The target is a CDI immunity protein domain-containing protein from Bacillaceae.

Target sequence: MLQIDSKEEIKEFMETFFGNMGVNKFIRVLNEFKNRTGFGMENIHILFYNDFEEWDEFRCKENEVSLIMEYPAVAEDTIGYTDFLQLYIFLVAKSKNYILKQPELLEEINELLKEVKNAFGLE

Starting nanobody, numbered sequentially along the chain: ELQLVESGGGLVQAGGSLTVSCAASGFTFGFMVMGWSRQAPGKERELVAGITSDGSTYYADTVKGRFTISRDNAKNTLYLQMNSLKPEDTAMYYCARRFNPGGGPGRYYYWGQGTQVTVSG

In silico complex, binder last:
Amino acid sequence: MLQIDSKEEIKEFMETFFGNMGVNKFIRVLNEFKNRTGFGMENIHILFYNDFEEWDEFRCKENEVSLIMEYPAVAEDTIGYTDFLQLYIFLVAKSKNYILKQPELLEEINELLKEVKNAFGLE
Amino acid sequence: ELQLVESGGGLVQAGGSLTVSCAASGFTFGFMVMGWSRQAPGKERELVAGITSDGSTYYADTVKGRFTISRDNAKNTLYLQMNSLKPEDTAMYYCARRFNPGGGPGRYYYWGQGTQVTVSG
């Protein structure tokens, strides 16, 4: 696998993962992340420590996530890692776009973000 | 598009040997972490062996020393060689790959119909 680790590469991953995601799928993602359970779509995945077997070469540390893209979403399969704070920052930024478009979702999304923040041990 | 087809199961006497195989298609096989799981009637599924993209292997304690996982990336085929078989090895054996191709929680997902291994003793 090609390894990514720059801020620009990780930002590009996040834009791809969340880019065309509808609000219903975003809510499903938040529901998984509050349990530190990963989410994957056909060729792109964000996975937590307990989503892996202990011998898995791509396993992240307990306080981070693995960022995985597979061909044909990219020319070469890729692996990267980021910590919970950075992931949470992307979740908050993305949620603002959904709430702007559908303000009635404010309470639900903010409660889920609170649960995710707590699950990540942030504060 | 993603397919995993298991074969090679059968009836074997305790102490015997058997190889099961898995033909894979619809993904880049050589880059995937692959595994074998099994499920006996009334029991939870158990991952018994795994193999990384670079060929490193893992085995559950219940099969360590008796089972050997291997892969042939040119043929997109995964193997499980089972030796010194015991009646408790009787189960449906499933090939598995990492990640759910249909969306949802990320784990070892996707298996075919399985292949039955029955160890009489």
């Amino acid at each position: 696998m090609l390894q990514i680790d720059s801020k620009e590469e990780i930002k590009e991953f996040m834009e791809t993962f969340f880019g065309n995601m509808g609000v219903n799928k975003f809510i499903r993602v938040l529901n998984e992340f509050k349990n530190r359970t990963g989410f994957g779509m056909e060729n792109i995945h964000i996975l937590f420590y307990n989503d892996f077997e202990e011998w898995d070469e791509f396993r992240c540390k307990e306080n981070e996530v693995s960022l995985i893209m597979e061909y044909p979403a990219v020319a070469e399969d890729t692996i990267g890692y980021t910590d919970f704070l950075q992931l949470y920052i992307f979740l908050v930024a993305k949620s603002k776009n959904y709430i702007l478009k559908q303000p009635e979702l404010l309470e639900e999304i903010n409660e889920l973000l609170k649960e995710v923040k707590n699950a990540f041990g942030l504060e | 598009e993603l397919q995993l087809v298991e074969s090679g199961g059968g009836l074997v006497q305790a102490g015997g040997s058997l190889t099961v195989s898995c033909a894979a298609s619809g993904f880049t096989f050589g880059f995937m972490v692959m595994g074998w799981s099994r499920q006996a009637p009334g029991k939870e599924r158990e991952l018994v062996a795994g193999i990384t993209s670079d060929g490193s292997t893992y085995y559950a304690d219940t099969v360590k020393g008796r089972f050997t996982i291997s892969r042939d990336n040119a043929k997109n085929t995964l193997y499980l060689q089972m030796n010194s078989l015991k009646p408790e090895d009787t189960a449906m054996y499933y090939c598995a790959r990492r990640f759910n191709p249909g969306g949802g929680p990320g784990r070892y997902y996707y298996w075919g119909q399985g292949t039955q291994v029955t160890v009489s003793g």

All structures and outcomes here are computed: each verdict rests on a predicted interface, and none on an experiment.

## Step 1: P101K

Lysine replaces Pro101 in the binder's CDR3 loop, and predicted affinity decreases. The replacement trades a rigid ring for a flexible, positively charged side chain. Neither the starting design nor the variant can be placed reliably on the target, so contacts cannot explain the difference.

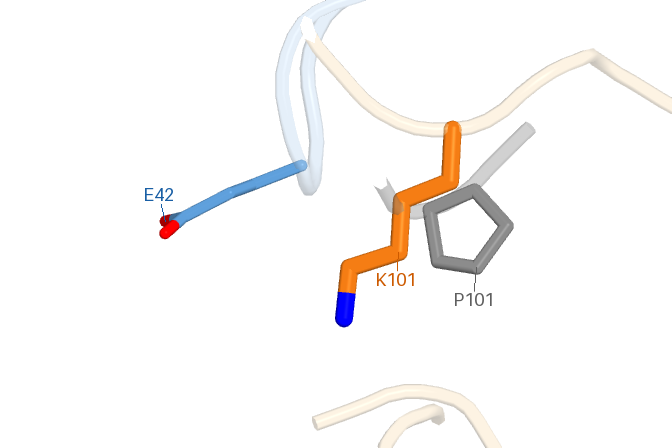
P101K near target Glu42, with the old side chain in gray, the new one in orange and the target in blue. Throughout, dashed lines are the polar contacts of just the one model drawn; some don't hold up in repeat predictions, and the text doesn't count them.

## Step 2: Y58F and N100G

Combining Y58F in CDR2 with N100G in CDR3 lowers predicted affinity relative to the start. The first removes a hydroxyl from an aromatic ring, and the second removes an amide side chain and loosens the backbone. With the binding mode still uncertain, neither loss can be tied to a target residue.

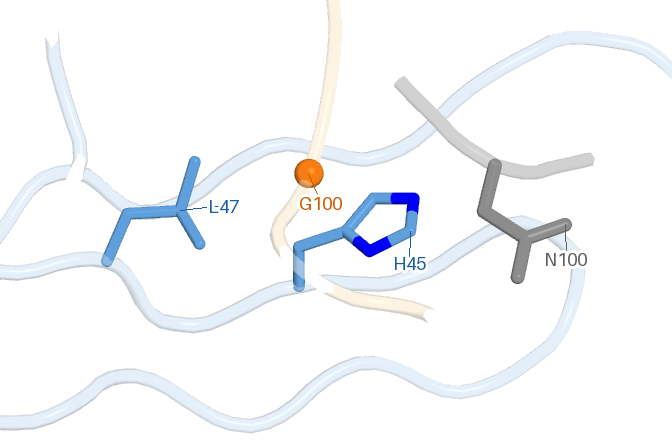
N100G, with the old binder laid onto the new pose beside target His45 and Leu47.

## Step 3: V33N

Predicted affinity decreases with V33N in CDR1. Asparagine is close to valine in size but polar, so the position may prefer a hydrophobic side chain. That is only an inference, as neither design has a dependable pose.

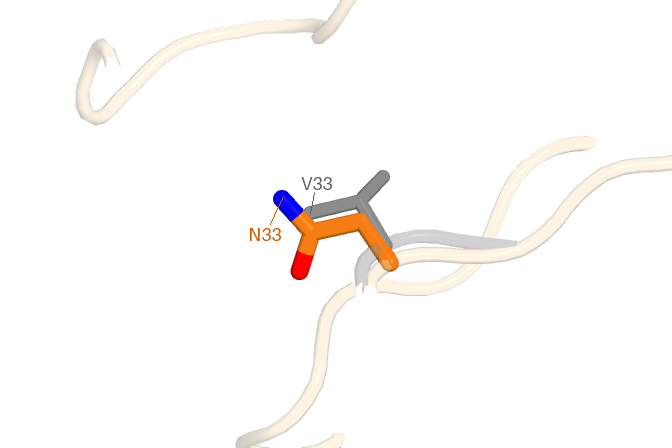
V33N, with the old binder laid onto the new pose and no target residue close enough to draw.

## Step 4: S53N and Y58S

Two CDR2 replacements, S53N and Y58S, together reduce predicted affinity. One enlarges a small polar residue, while the other removes a broad aromatic surface. There are again no trustworthy contacts to compare, and the starting design remains the running best.

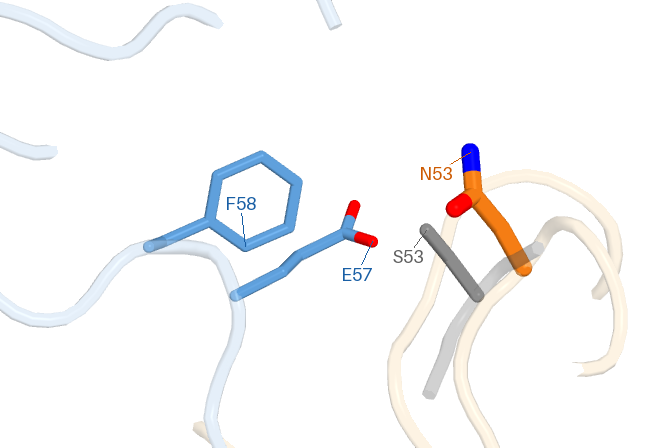
S53N beside target Glu57 and Phe58.

## Step 5: F31N, R98G and G104Y

With F31N in CDR1 and both R98G and G104Y in CDR3, predicted affinity increases greatly. The nanobody now takes up a well-defined position, in which its Asn31 rests against target Met1 and Asp77 and hydrogen-bonds to the aspartate. An amide can donate such a bond to a carboxylate, which a phenylalanine side chain cannot.

Binder Gly98 and Tyr104 make no consistent contact, though they could affect the shape of the loop. The gain belongs to the three replacements as a group, and all enter the running best.

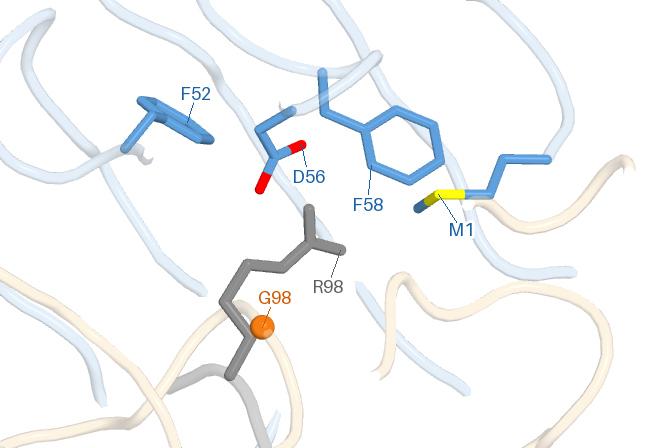
R98G with target Met1, Phe52, Asp56 and Phe58.

## Step 6: S53N, G102H and Y108T

Adding S53N in CDR2 along with G102H and Y108T in CDR3 brings a large decrease in predicted affinity. In the running best, binder Ser53 hydrogen-bonds to target Glu57 through both backbone and side chain, and binder Tyr108 lies against target Leu47 and Asp51. Binder Gly102 has no regular partner.

The variant loses its defined pose. Asparagine may spoil the geometry of the serine's bonds, and threonine lacks the reach of a tyrosine ring, but their effects cannot be separated from the histidine's.

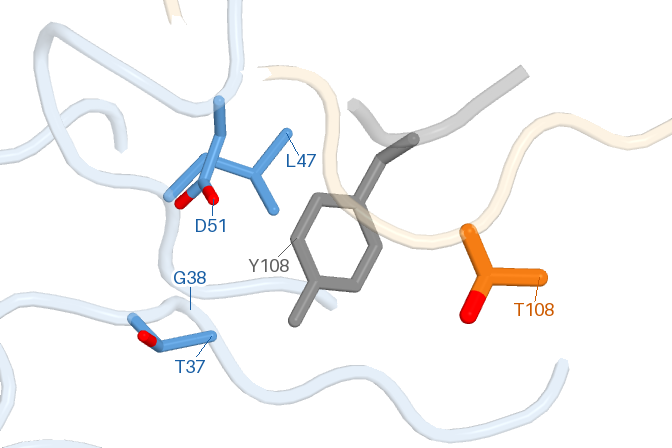
Y108T, with the variant laid onto the earlier pose near target Thr37, Gly38, Leu47 and Asp51.

## Step 7: V33Y, T52N and R107N

This step makes one replacement in each CDR, V33Y, T52N and R107N, and predicted affinity falls sharply. Beforehand, binder Val33 nestles against the target loop from Trp55 to Phe58, binder Thr52 touches Glu57 in that loop, and binder Arg107 has no lasting contact. Afterwards, no reliable placement remains. Crowding is a plausible cause, since tyrosine needs much more room than valine.

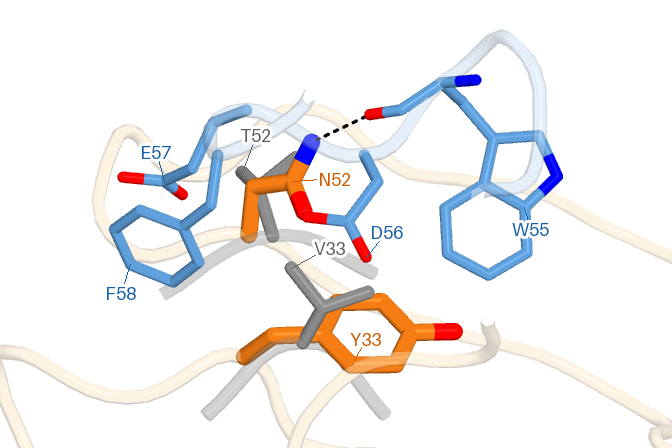
V33Y and T52N with target Trp55, Asp56, Glu57 and Phe58.

## Step 8: Y104G

Y104G restores the starting glycine in CDR3, and predicted affinity increases. Where the tyrosine had no stable partner, binder Gly104 forms a backbone-to-backbone hydrogen bond with target Gly40, in a strand. Glycine's small size and flexibility probably let the two main chains meet. The gain comes even though binder Asp54 now sits close to the similarly charged target Glu57.

This variant becomes the running best. It also shows that F31N and R98G together improve on the start without the tyrosine: a successful combination can hide an unhelpful member.

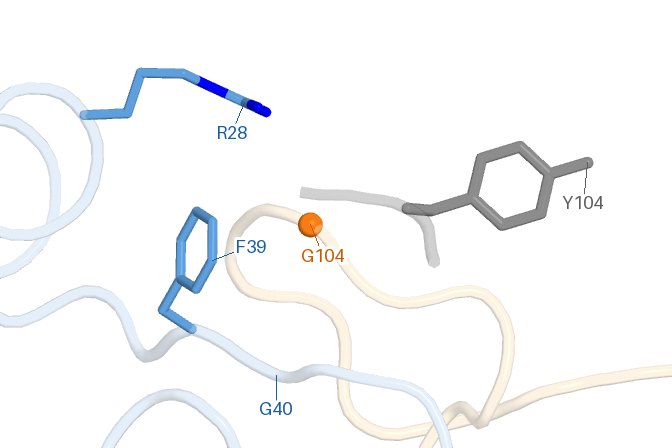
Y104G, with the old binder laid onto the new pose by target Arg28, Phe39 and Gly40.

## Step 9: M32Y, T52D and Y109A

A steep decrease in predicted affinity follows M32Y in CDR1, T52D in CDR2 and Y109A in CDR3. In the running best, binder Met32, Thr52 and Tyr109 lean on target Glu70, Glu57 and Glu53, respectively. The variant has no clear binding mode. Aspartate would put a negative charge beside target Glu57, so repulsion may contribute, as may the added bulk at binder position 32 and the missing ring at 109.

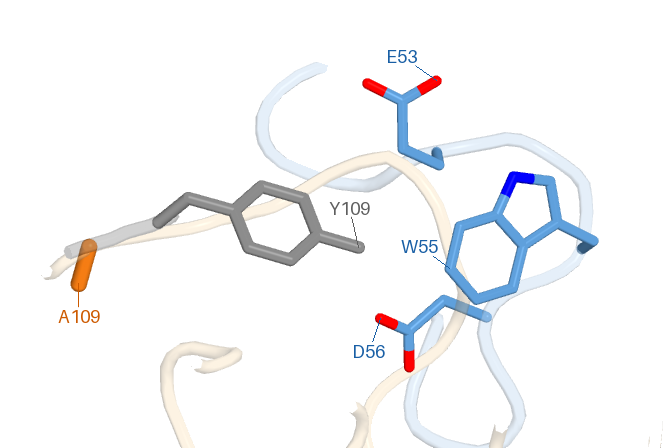
Y109A, with the variant laid onto the earlier pose near target Glu53, Trp55 and Asp56.

## Step 10: M34V and F99L

M34V in CDR1 and F99L in CDR3 keep both positions hydrophobic, and predicted affinity decreases greatly. Binder Met34 only grazes target Trp55, whereas binder Phe99 sits among target Met1, Leu47, Phe58 and Ile68. The pose becomes uncertain after the change. Leucine may be too small to cover this nonpolar patch as a flat ring does, although M34V could also disturb the support for CDR1.

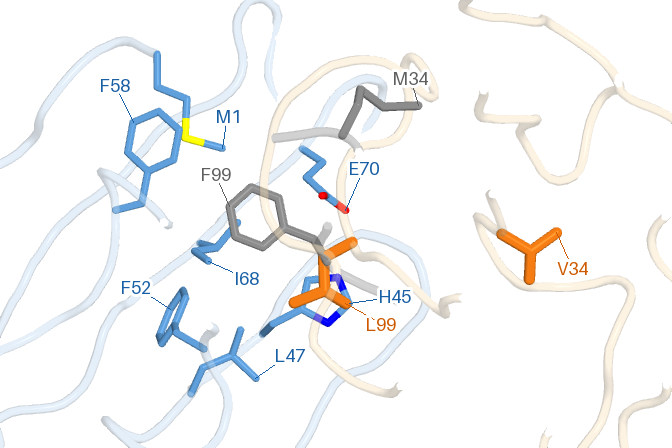
F99L and M34V with target Met1, His45, Leu47, Phe52, Phe58, Ile68 and Glu70.

## Step 11: V33I, G50T and Y108H

Predicted affinity drops far below the running best with V33I in CDR1, G50T in CDR2 and Y108H in CDR3. Binder Val33 fits against target Trp55 through Phe58, and binder Gly50 just brushes that tryptophan, so enlarging both may crowd the loop. Binder Tyr108 contacts target Leu47, Asp51, Phe52 and Asp56, hydrogen-bonding to the last, and the shorter histidine may not span them. The variant's placement is too uncertain to check either idea.

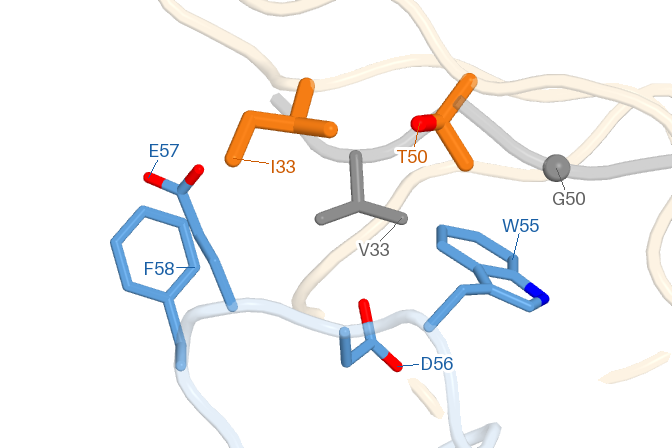
V33I and G50T beside target Trp55, Asp56, Glu57 and Phe58.

## Step 12: P101G and Y108F

Pairing P101G with Y108F in CDR3 causes a large decrease in predicted affinity. Binder Pro101 only skims target Met41, Glu42 and His45, but glycine in its place could slacken the loop. Phenylalanine keeps the ring of binder Tyr108 and lacks the hydroxyl that presumably bonds to target Asp56. Either change, or both, could explain why the variant no longer settles convincingly on the target.

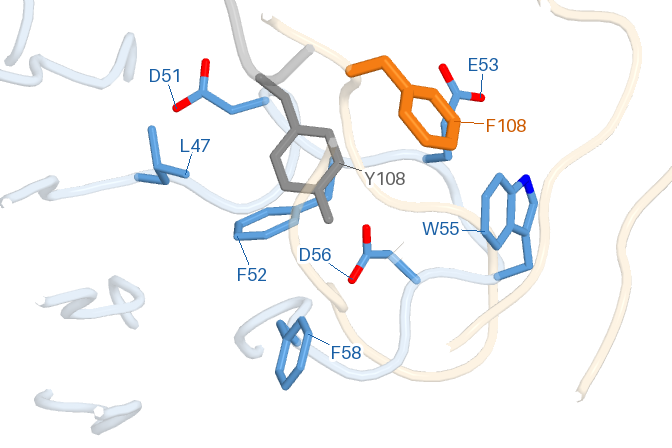
Y108F, with the variant laid onto the earlier pose among target residues including Leu47, Asp51, Phe52 and Asp56.

## Step 13: G98K and P101K

Two lysines enter CDR3 through G98K and P101K, and predicted affinity increases. Unlike the glycine, binder Lys98 engages the target, lying against its Phe52 and hydrogen-bonding to the backbone of its Asp51. Binder Lys101 exchanges the proline's faint contacts for packing against target Glu42 and a hydrogen bond to target Asn43. Long, positive side chains plausibly suit this acidic surface.

Elsewhere, binder Asn100 gains a backbone hydrogen bond to target His45, and binder Asp54 is no longer close to target Glu57. Packing is lost between binder Phe99 and target Met1, and between binder Tyr109 and target Glu53.

Both lysines join the running best, with the credit shared. P101K alone was unfavorable in step 1, which suggests that its effect depends on the surrounding sequence.

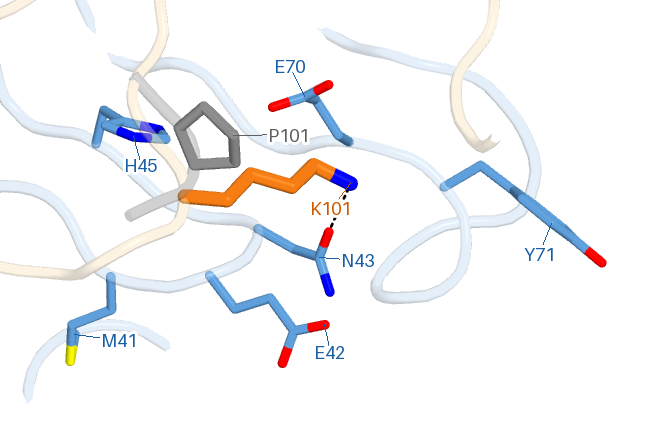
P101K with target Met41, Glu42, Asn43, His45, Glu70 and Tyr71.

## Step 14: Y109T

On its own, the CDR3 replacement Y109T decreases predicted affinity greatly. Binder Tyr109 hydrogen-bonds to target Glu53, and with threonine the whole pose becomes unreliable. Threonine also has a hydroxyl but holds it much nearer the backbone, so the tyrosine's reach, or the ring itself, appears to matter.

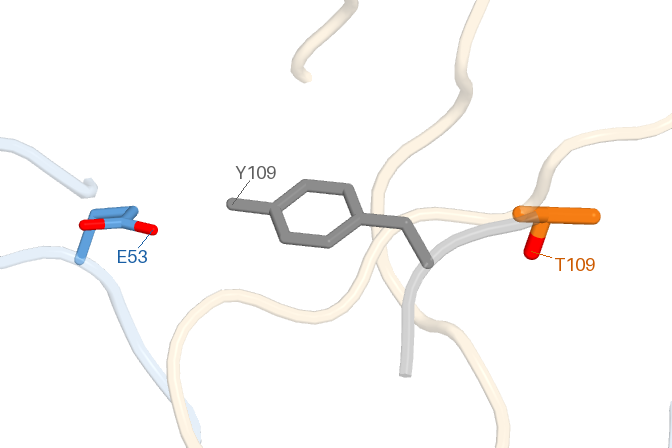
Y109T beside target Glu53.

## Step 15: K101G, G104L and P105G

Predicted affinity is much lower when CDR3 carries K101G, G104L and P105G. Binder position 101 gives up its packing with target Glu42 and its bond to target Asn43, keeping only glancing contacts. Binder Leu104 lacks the backbone bond to target Gly40 and only grazes target Glu32. Binder Gly105 swaps the proline's contact with that glutamate for a backbone bond to target Gly38.

The backbone bonds from binder Asn100 and Gly106 to target His45 and Gly38 also vanish, and binder Asp54 again approaches target Glu57. A new salt bridge from binder Arg107 to target Glu53 apparently cannot make up for these losses.

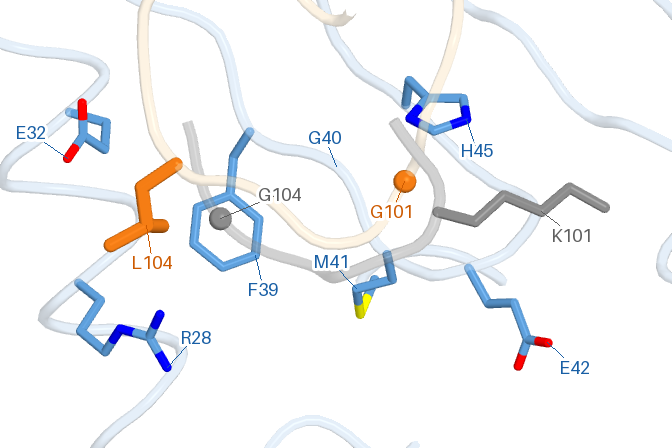
K101G and G104L with target residues including Glu32, Gly40, Met41, Glu42 and His45.

## Step 16: M32K

M32K puts a positive charge in CDR1, and predicted affinity decreases sharply. Binder Met32 lies against target Met1 and Glu70. The lysine keeps the glutamate contact and forms salt bridges with target Glu70 and Asp77, but no longer packs against target Met1.

Further away, binder Phe99 and Lys101 stop packing against target Phe58 and Glu42, and binder Asn100 loses its bond to target His45. The salt bridges seem to come at the expense of the CDR3 fit, a reason to judge a replacement across the whole interface.

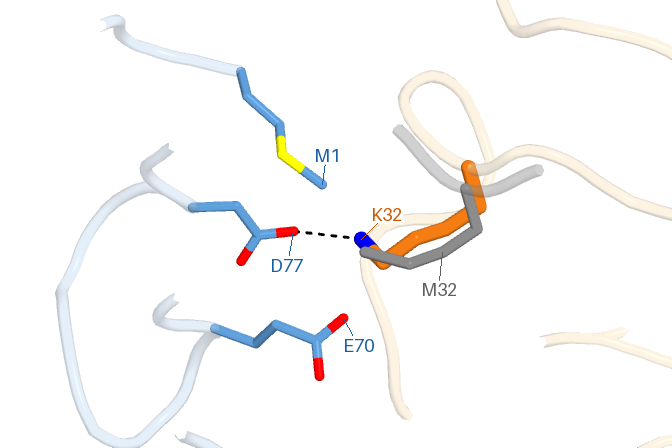
M32K with target Met1, Glu70 and Asp77.

## Step 17: K101N

The CDR3 replacement K101N lowers predicted affinity. Asparagine still rests against target Glu42, but the hydrogen bond to target Asn43 is gone. In this setting, lysine's extra length probably helps it reach that partner, and its charge may suit the neighboring glutamate.

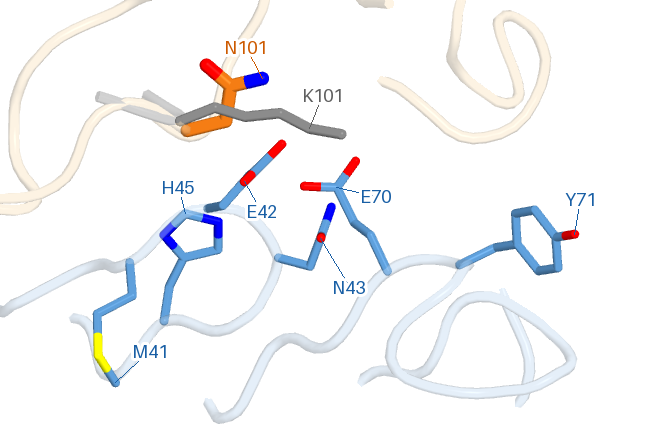
K101N with target Met41, Glu42, Asn43, His45, Glu70 and Tyr71.

## The resulting design

The best design overall comes from step 13. It differs from the start by F31N, R98K and P101K, and has a confidently modelled interface and much higher predicted affinity.

Final sequence: ELQLVESGGGLVQAGGSLTVSCAASGFTFGNMVMGWSRQAPGKERELVAGITSDGSTYYADTVKGRFTISRDNAKNTLYLQMNSLKPEDTAMYYCARKFNKGGGPGRYYYWGQGTQVTVSG

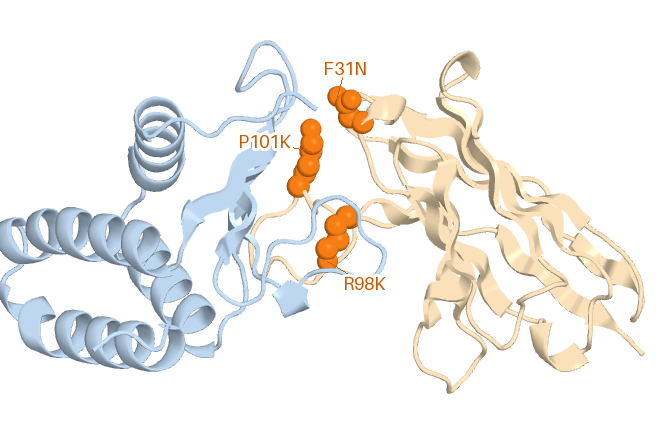
The whole final complex, with the target in pale blue, the binder in pale orange and the side chains that differ from the start as orange spheres.

The predictions favor a binder that combines hydrogen-bond donors for this acidic target with close nonpolar packing. In CDR1, that means an amide at 31 facing target Asp77, methionine at 32 against target Met1 and Glu70, and a compact valine at 33 against target Trp55 through Phe58. The binder's small, polar Thr52 and Ser53 meet target Glu57, while its Tyr58 and framework Leu47 contact target Trp55.

In CDR3, the favored pattern is an aromatic Phe99 against target His45, Leu47, Phe58 and Ile68, flanked by lysines at 98 and 101. Binder Gly104 and Gly106 bond to the target's backbone, and binder Tyr109 reaches target Glu53.

Single replacements argue against lysine at binder position 32, asparagine at 33 or 101, tyrosine at 104 and threonine at 109. Combined ones suggest, less firmly, keeping binder Phe99 and Tyr108 and avoiding extra bulk or negative charge beside the target's Trp55 to Phe58 loop. Added positive charge appears favorable only where it preserves the surrounding fit.